The target was a HicB family protein from Cyanophyceae.

Target sequence: MKLSIELDTEEDGRFIAAVPEIPGVLVYGFTQQEAIAKAQALALRVLAEQVEHGEATQQLLTLFRLPPELATESIASTST

Starting nanobody (numbered sequentially): EVQLVESGGGLVQAGGSLRLSCVASGIISSDNAMAWYRQPPGNERDWVATIIDKRTRYADSVKGRFTVSRDNAKNTLYLQMNSLEPEDTATYYCWDNKRLIWGQGTLVTVSS

Predicted starting complex, target first:
């Protein structure tokens, strides 16, 4: 899974960072580094929320290896 | 505690227009992005539009038809939806990227 950072500048000198793969991630920073870090942190928080609510993509979920008995298409097994 | 409350949904014929509102119960800074998402019946929640200060972004499926805007004095986010299609039928949610909170949603039904 790979997320992109897009960086630009506002007329007032603020930096704006976005993560195109997670379109709600759009943040300001006073430096390039701050804007990038805020976008990265927000993206991770959004992904965590998706996992908690069962809305995560399969690509995100496969960052983790499940126990072999749970490595099926359905993790909603009644046995656990 | 900040809550988001959407309104303005309803039944509309294809080709019609509708304006959604999302009122925040607390102060929302223009430096924080807000977004509209939608969940069609039986489907995943899809991104529609994002606004931060004066910058806006749109999903390709709604570009040219939808306009997101905000009135910071009223703590209100808007979505103007024109040229509506049956595929736009969904529950529409507003979202705040600072607090990661959702409204309860407003249903839009577009009939052919």
């Amino acid at each position: 899974m790979k997320l992109s950072i897009e960086l630009d500048t506002e007329e007032d000198g603020r930096f704006i960072a976005a993560v195109p793969e997670i379109p709600g991630v759009l943040v300001y920073g006073f430096t390039q580094q701050e804007a990038i870090a805020k976008a990265q942190a927000l993206a991770l928080r959004v992904l965590a929320e998706q996992v908690e609510h069962g809305e995560a993509t399969q690509q995100l979920l496969t960052l983790f290896r499940l126990p072999p008995e749970l490595a099926t298409e359905s993790i909603a097994s009644t046995s656990t | 505690e900040v809550q988001l409350v959407e309104s303005g949904g309803g039944l509309v014929q294809a080709g019609g227009s509708l304006r959604l509102s999302c009122v925040a119960s607390g102060i929302i800074s223009s430096d924080n992005a807000m977004a509209w998402y939608r969940q069609p019946p039986g489907n995943e929640r899809d991104w529609v539009a994002t606004i931060i200060d004066k910058r806006t972004r749109y999903a390709d499926s709604v570009k040219g038809r939808f306009t997101v805007s905000r009135d910071n004095a009223k703590n209100t986010l808007y979505l103007q939806m024109n040229s509506l299609e049956p595929e736009d039928t969904a529950t529409y949610y507003c979202w705040d990227n600072k607090r990661l909170i959702w409204g309860q949603g407003t249903l839009v039904t577009v009939s052919s």

All structures and binding effects were computed rather than measured.

## Round 1

D53I+R55M+W95H altered three contacting binder residues. Asp53 had formed a salt bridge with target Arg14, Arg55 had paired with target Asp8 and Glu10, and Trp95 had rested against target Gly24 and Val46. Computed binding fell sharply, and the starting design remained the reference. The variant could not be placed reliably, possibly because it lacked both charges and a large ring.

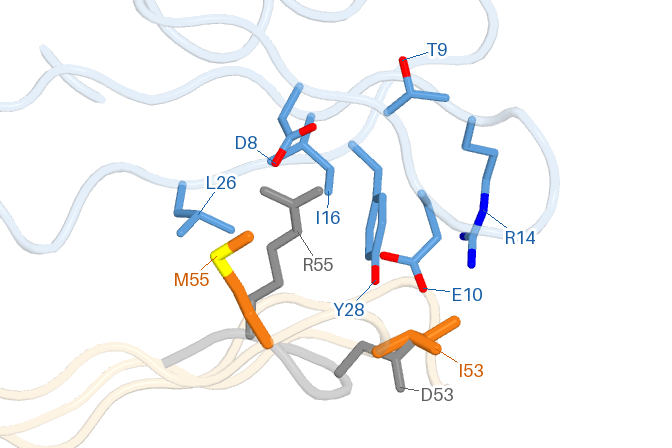
R55M+D53I near target Asp8, Glu10 and Arg14, with old side chains gray, new ones orange and target residues blue. These views use one predicted model apiece and draw its polar contacts as dashes; the text counts only contacts that most of the models share.

## Round 2

T50L replaced a CDR2 threonine that hydrogen-bonded to the target's Pro23 backbone and touched its Leu26. The variant was predicted to bind more tightly and became the reference. Leu50 lay against target Gly24 and Leu26, suggesting that nonpolar packing outweighed the lost bond. Binder Lys98 also gained a backbone hydrogen bond to target Arg45.

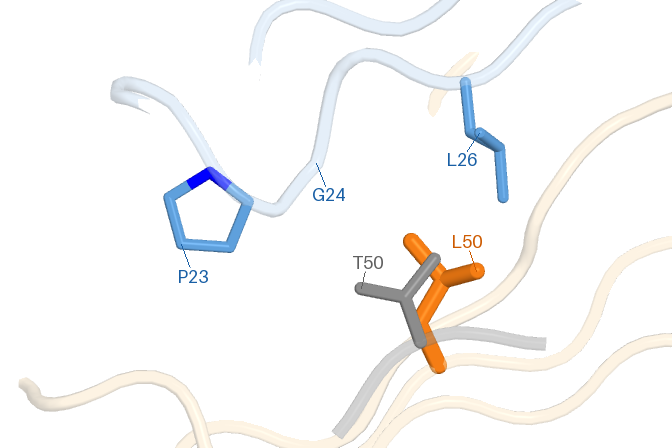
T50L beside target Pro23, Gly24 and Leu26.

## Round 3

D31N neutralized a CDR1 aspartate paired with target Arg14. Computed binding was essentially unchanged, and the reference was kept. Asn31 hydrogen-bonded to the same arginine, so the charge appeared dispensable.

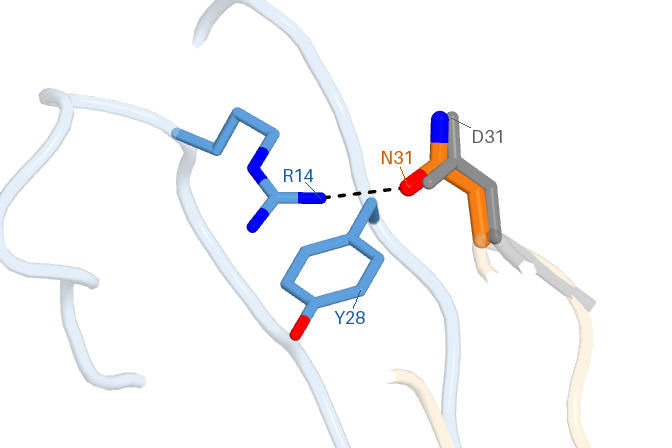
D31N with target Arg14 and Tyr28.

## Round 4

D31N+I52L+L100F combined that change with two nonpolar substitutions. Ile52 had touched target Leu26 and Tyr28, and Leu100 in CDR3 had met a target helix at Arg45, Val46 and Glu49. A predicted gain made this the reference.

Leu52 additionally reached target Val27, while Phe100 and binder Trp95 both reached target Leu42. The binder's Lys98 bond was lost. Since D31N alone was neutral, broader hydrophobic packing probably helped, although neither nonpolar change was isolated.

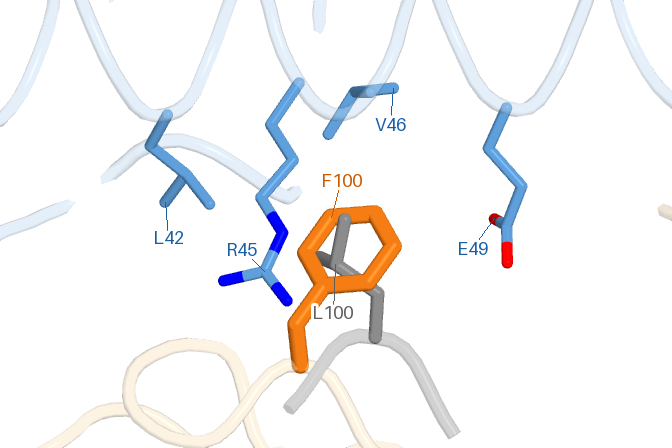
L100F against target Leu42, Arg45, Val46 and Glu49.

## Round 5

K54R exchanged a CDR2 residue that had no lasting target contact. Predicted binding stayed level, and the change was not kept. Arg54 likewise found no partner, which probably explained the indifference.

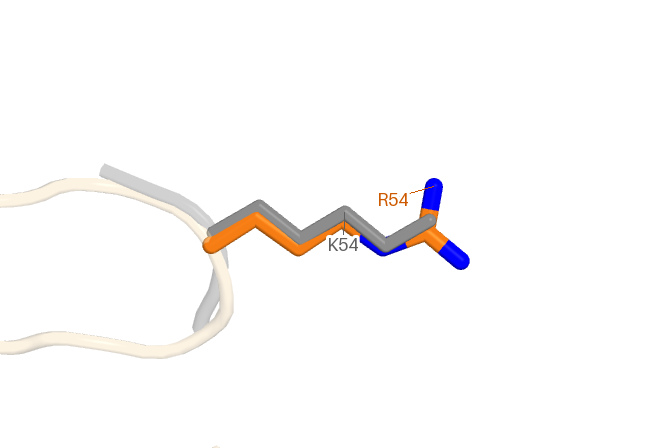
K54R, with no target residue close enough to draw.

## Round 6

N31W+L50T+F100Y changed the residues facing target Arg14, the Gly24/Leu26 patch and the helix, respectively. By the model, this variant was much less likely to bind.

Trp31 spread over target Arg14, Tyr28, Gly29 and Phe30, Thr50 regained its original bond, and Tyr100 hydrogen-bonded to the target's Glu49 and Arg45 backbone. Reversing round 2 probably contributed to the loss, and the new polar contacts may not have repaid the cost of shedding water.

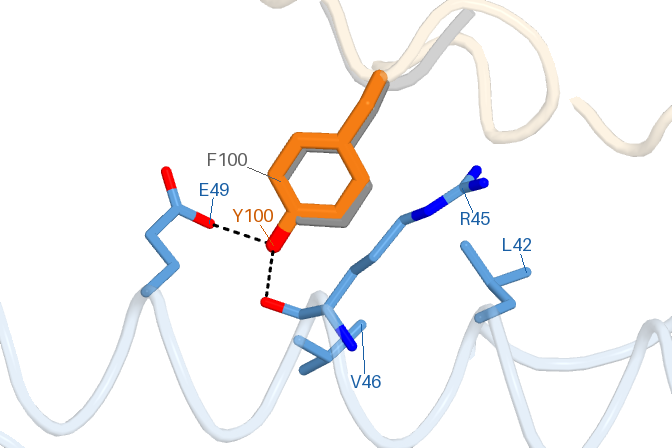
F100Y with target Leu42, Arg45, Val46 and Glu49.

## Round 7

N32D added a charge at a CDR1 position lacking steady target contact. The prediction hardly moved, and the reference stood. Asp32 was equally unengaged, and the disappearance of a bond from binder Asn97 to the target's Gly24 backbone seemed tolerable.

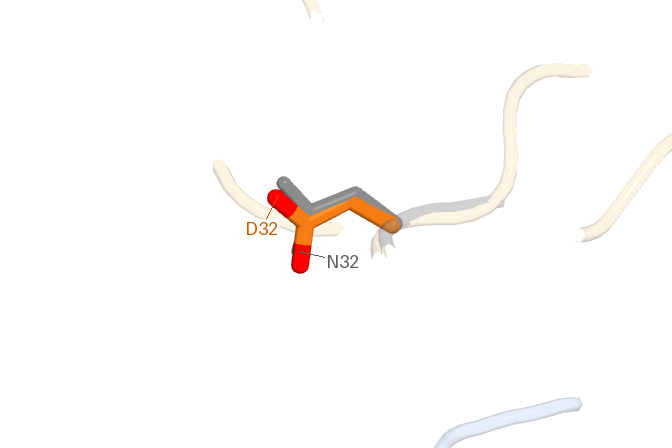
N32D, with no target residue near enough to show.

## Round 8

In L50M+W95L+N97E, Leu50 had touched target Gly24 and Leu26, Trp95 had covered target Gly24, Leu42 and Val46, and Asn97 had hydrogen-bonded to the target backbone at Gly24 and Leu26. The predicted loss was large.

Met50 kept its partners, but Leu95 lost steady contact and Glu97 made neither backbone bond. A smaller side chain at 95 and a carboxylate unable to donate hydrogen bonds at 97 were both plausible causes.

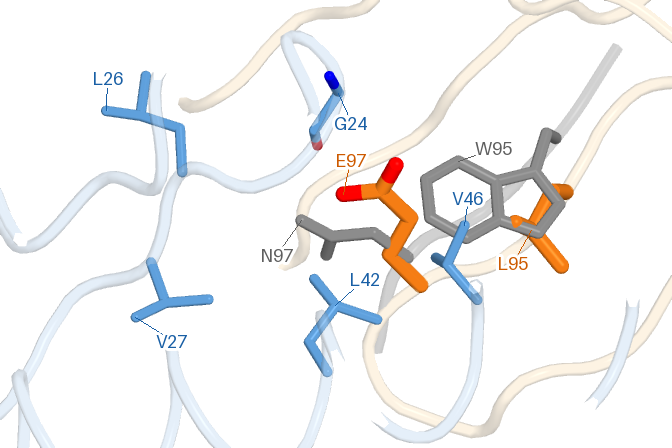
N97E+W95L near target Gly24, Leu26, Leu42 and Val46.

## Round 9

S30I+L52M+N97T replaced Ser30, which grazed target Tyr28, Leu52, which lay along the target strand from Leu26 to Tyr28, and the backbone-binding Asn97. Computed binding went down.

Ile30 remained peripheral and Met52 kept the strand contacts. Thr97 still touched target Leu42 but lost both backbone bonds, perhaps being too short, although its effect was not isolated.

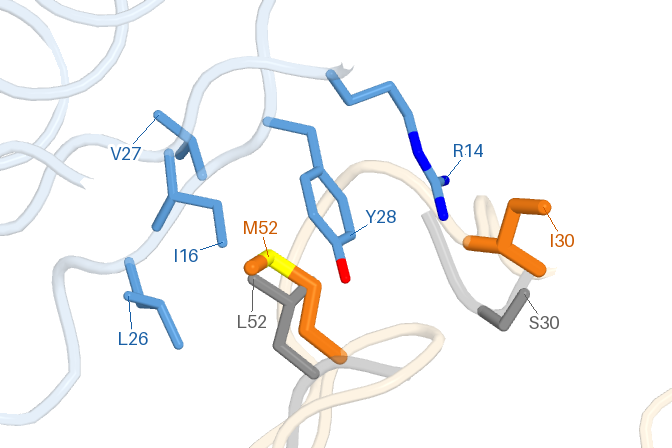
L52M+S30I with target Arg14, Leu26, Val27 and Tyr28.

## Round 10

K54R+N97Q revisited the unengaged Lys54 and lengthened the amide bonded to target Gly24 and Leu26. The model rated this design more likely to bind, and both changes entered the reference.

Gln97 retained both backbone bonds and the contact with target Leu42, while binder Trp95 lost target Val46. Because K54R alone was neutral, N97Q was the probable cause, though the contacts did not explain the gain.

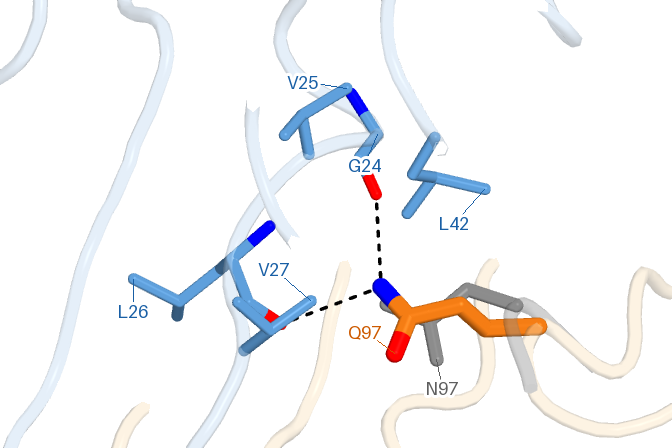
N97Q beside target Gly24, Leu26 and Leu42.

## Round 11

L50P+L52I+D53S altered two leucines covering target Gly24 and Leu26 to Tyr28, plus the aspartate paired with target Arg14. Binding was predicted to be far weaker. No reliable arrangement of the complex emerged. Proline may have distorted the binder's strand, and serine could not supply the salt bridge.

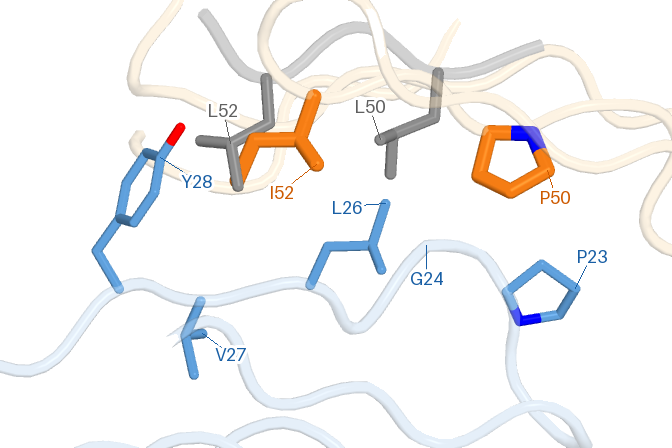
L52I+L50P near target Gly24, Leu26, Val27 and Tyr28.

## Round 12

N31M+R99Y+F100V replaced Asn31, bonded to target Arg14, Arg99, which brushed target Arg45, and the helix-covering Phe100. A large predicted loss followed.

Met31 lay against target Arg14 and Tyr28, and Tyr99 stayed marginal. Val100 retained only target Arg45, and binder Trp95 lost target Leu42, pointing to reduced coverage of the helix as a likely cause.

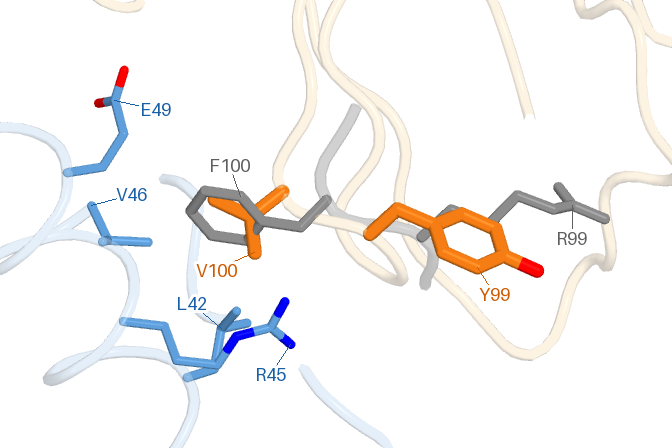
F100V+R99Y with target Leu42, Arg45, Val46 and Glu49.

## Round 13

R99P removed an arginine that only skimmed target Arg45. The variant was predicted to bind more weakly. Pro99 made no steady contact, but since little contact was lost, its rigid backbone may instead have disturbed CDR3.

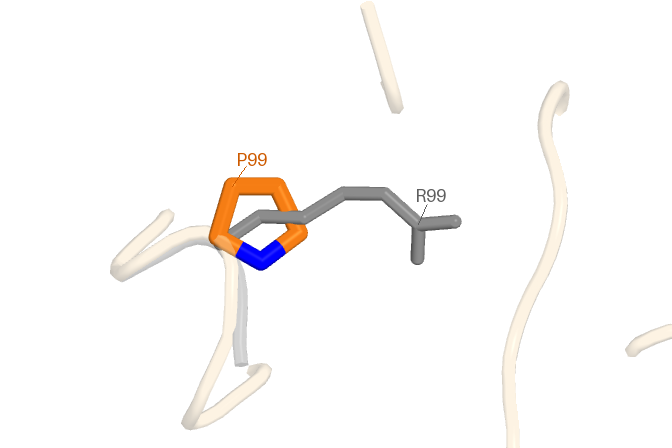
R99P, with no target residue within drawing range.

## Round 14

F100Q replaced only the ring lying across target Leu42, Arg45, Val46 and Glu49. Computed binding dropped steeply. Gln100 merely grazed the first two, while binder Trp95 and Trp102 lost packing against target Leu42 and Glu49, respectively. The ring apparently both covered the helix and supported neighboring contacts, which a flexible polar side chain could not do.

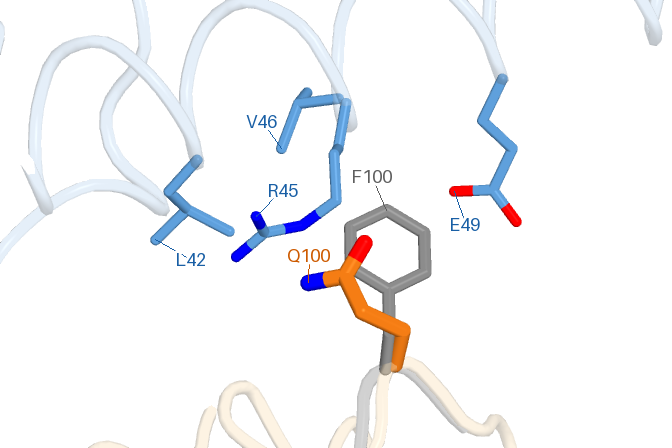
F100Q beside target Leu42, Arg45, Val46 and Glu49.

## Round 15

L50M+D53S+R57V changed Leu50, on target Gly24 and Leu26, Asp53, on target Arg14 and Tyr28, and Arg57, loosely touching target Ala18 and Leu26. Binding became much less likely, by the model.

The nanobody sat differently, with Ser53 hydrogen-bonded to target Glu10, Met50 touching only target Leu26, and Val57 disengaged. Losing the salt bridge to target Arg14 may have permitted the shift.

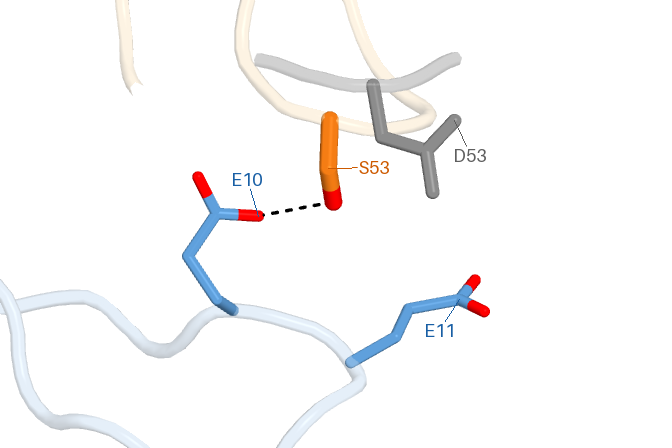
D53S near target Glu10 and Glu11, with the old binder laid onto the new pose.

## Round 16

R55L+R57N+F100D removed Arg55, paired with target Asp8 and Glu10, along with the peripheral Arg57 and the helix-covering Phe100. Predicted binding fell heavily, and no dependable placement was found. Lost salt bridges and a carboxylate facing a partly hydrophobic surface near target Glu49 could each have contributed.

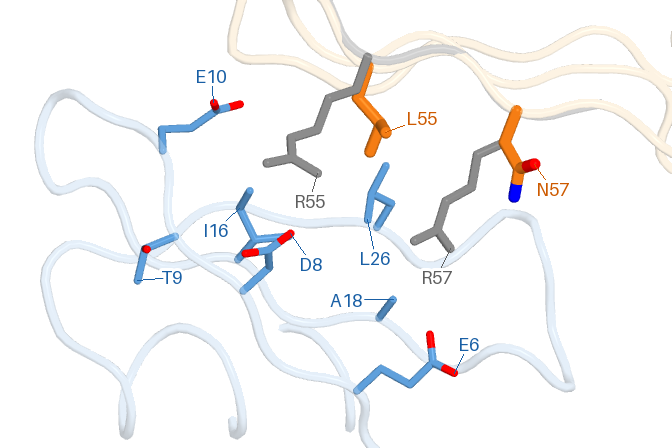
R55L+R57N laid onto the earlier design's pose, near target Asp8, Glu10, Ala18 and Leu26.

## Round 17

A33G+D53N+R57N altered two residues that lightly touched target Leu26, and Asp53, which paired with target Arg14 despite lying near the like-charged target Glu10. The variant was predicted to bind much more weakly.

Gly33 had no steady contact and Asn57 remained marginal. Asn53 hydrogen-bonded to target Tyr28 but lost the salt bridge, suggesting, without isolating it, a need for charge here.

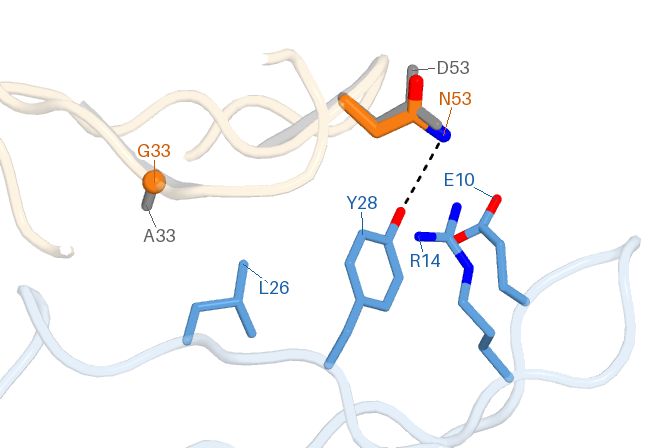
D53N+A33G with target Glu10, Arg14, Leu26 and Tyr28.

## Round 18

N31D reverted the asparagine hydrogen-bonded to target Arg14. Computed binding was about the same, so Asn31 stayed. Asp31 restored the salt bridge and, as in round 3, either interaction appeared adequate.

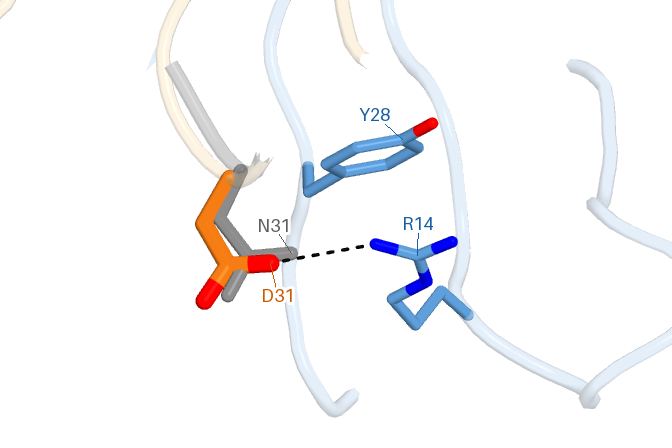
N31D beside target Arg14 and Tyr28.

## Round 19

S30D+N31S+F100W changed the residues that grazed target Tyr28, bonded to target Arg14 and covered the helix, respectively. The result was a large predicted loss.

Asp30 stayed peripheral, and Ser31 lost the arginine contact. Trp100 kept the helix contacts and hydrogen-bonded to target Glu49, but binder Trp95, Gln97 and Trp102 lost interactions with target Leu42, Gly24 and Glu49, respectively. The larger ring may have displaced its neighbors, although the CDR1 changes could also have been responsible.

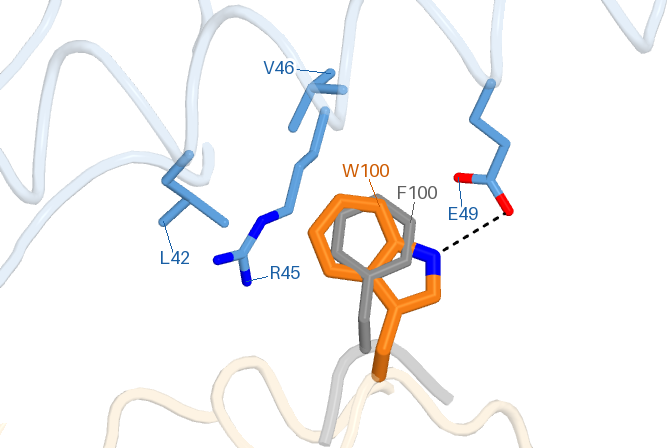
F100W against target Leu42, Arg45, Val46 and Glu49.

## Final design and predicted preferences

The best design came from round 10 and carried D31N+T50L+I52L+K54R+N97Q+L100F. It was far more likely to bind than the starting nanobody, by the model, and its interface was predicted with confidence.

Final sequence: EVQLVESGGGLVQAGGSLRLSCVASGIISSNNAMAWYRQPPGNERDWVALILDRRTRYADSVKGRFTVSRDNAKNTLYLQMNSLEPEDTATYYCWDQKRFIWGQGTLVTVSS

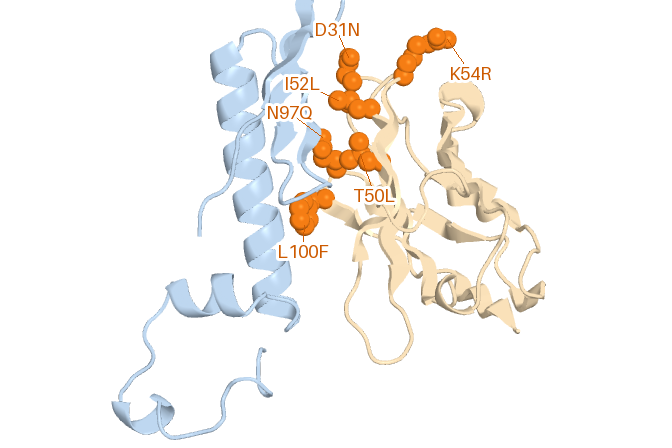
The final complex, with the target pale blue, the binder pale orange and side chains differing from the start as orange spheres.

The predictions favored a hydrophobic center flanked by charge pairs. Binder Leu50 and Leu52 covered target Gly24 and the Leu26 to Tyr28 strand, Trp95 spanned target Gly24 and Leu42, and Phe100 covered the target helix. Binder position 97 suited an amide, preferably glutamine, that bonded to the target backbone. At the edge, the favored designs paired binder Asp53 with target Arg14 and binder Arg55 with target Asp8 and Glu10, while position 31 accepted aspartate or asparagine. The binder framework added Trp47 against target Pro23, Trp102 against target Glu49, and Glu44 and Arg45 against target Glu55.

The clearest changes to avoid were glutamine at binder position 100 and proline at 99. The predictions also disfavored removing the charges at 53 or 55, shrinking Trp95, losing the amide at 97 and placing valine, aspartate, tyrosine or tryptophan at 100, although these were tested only in combinations.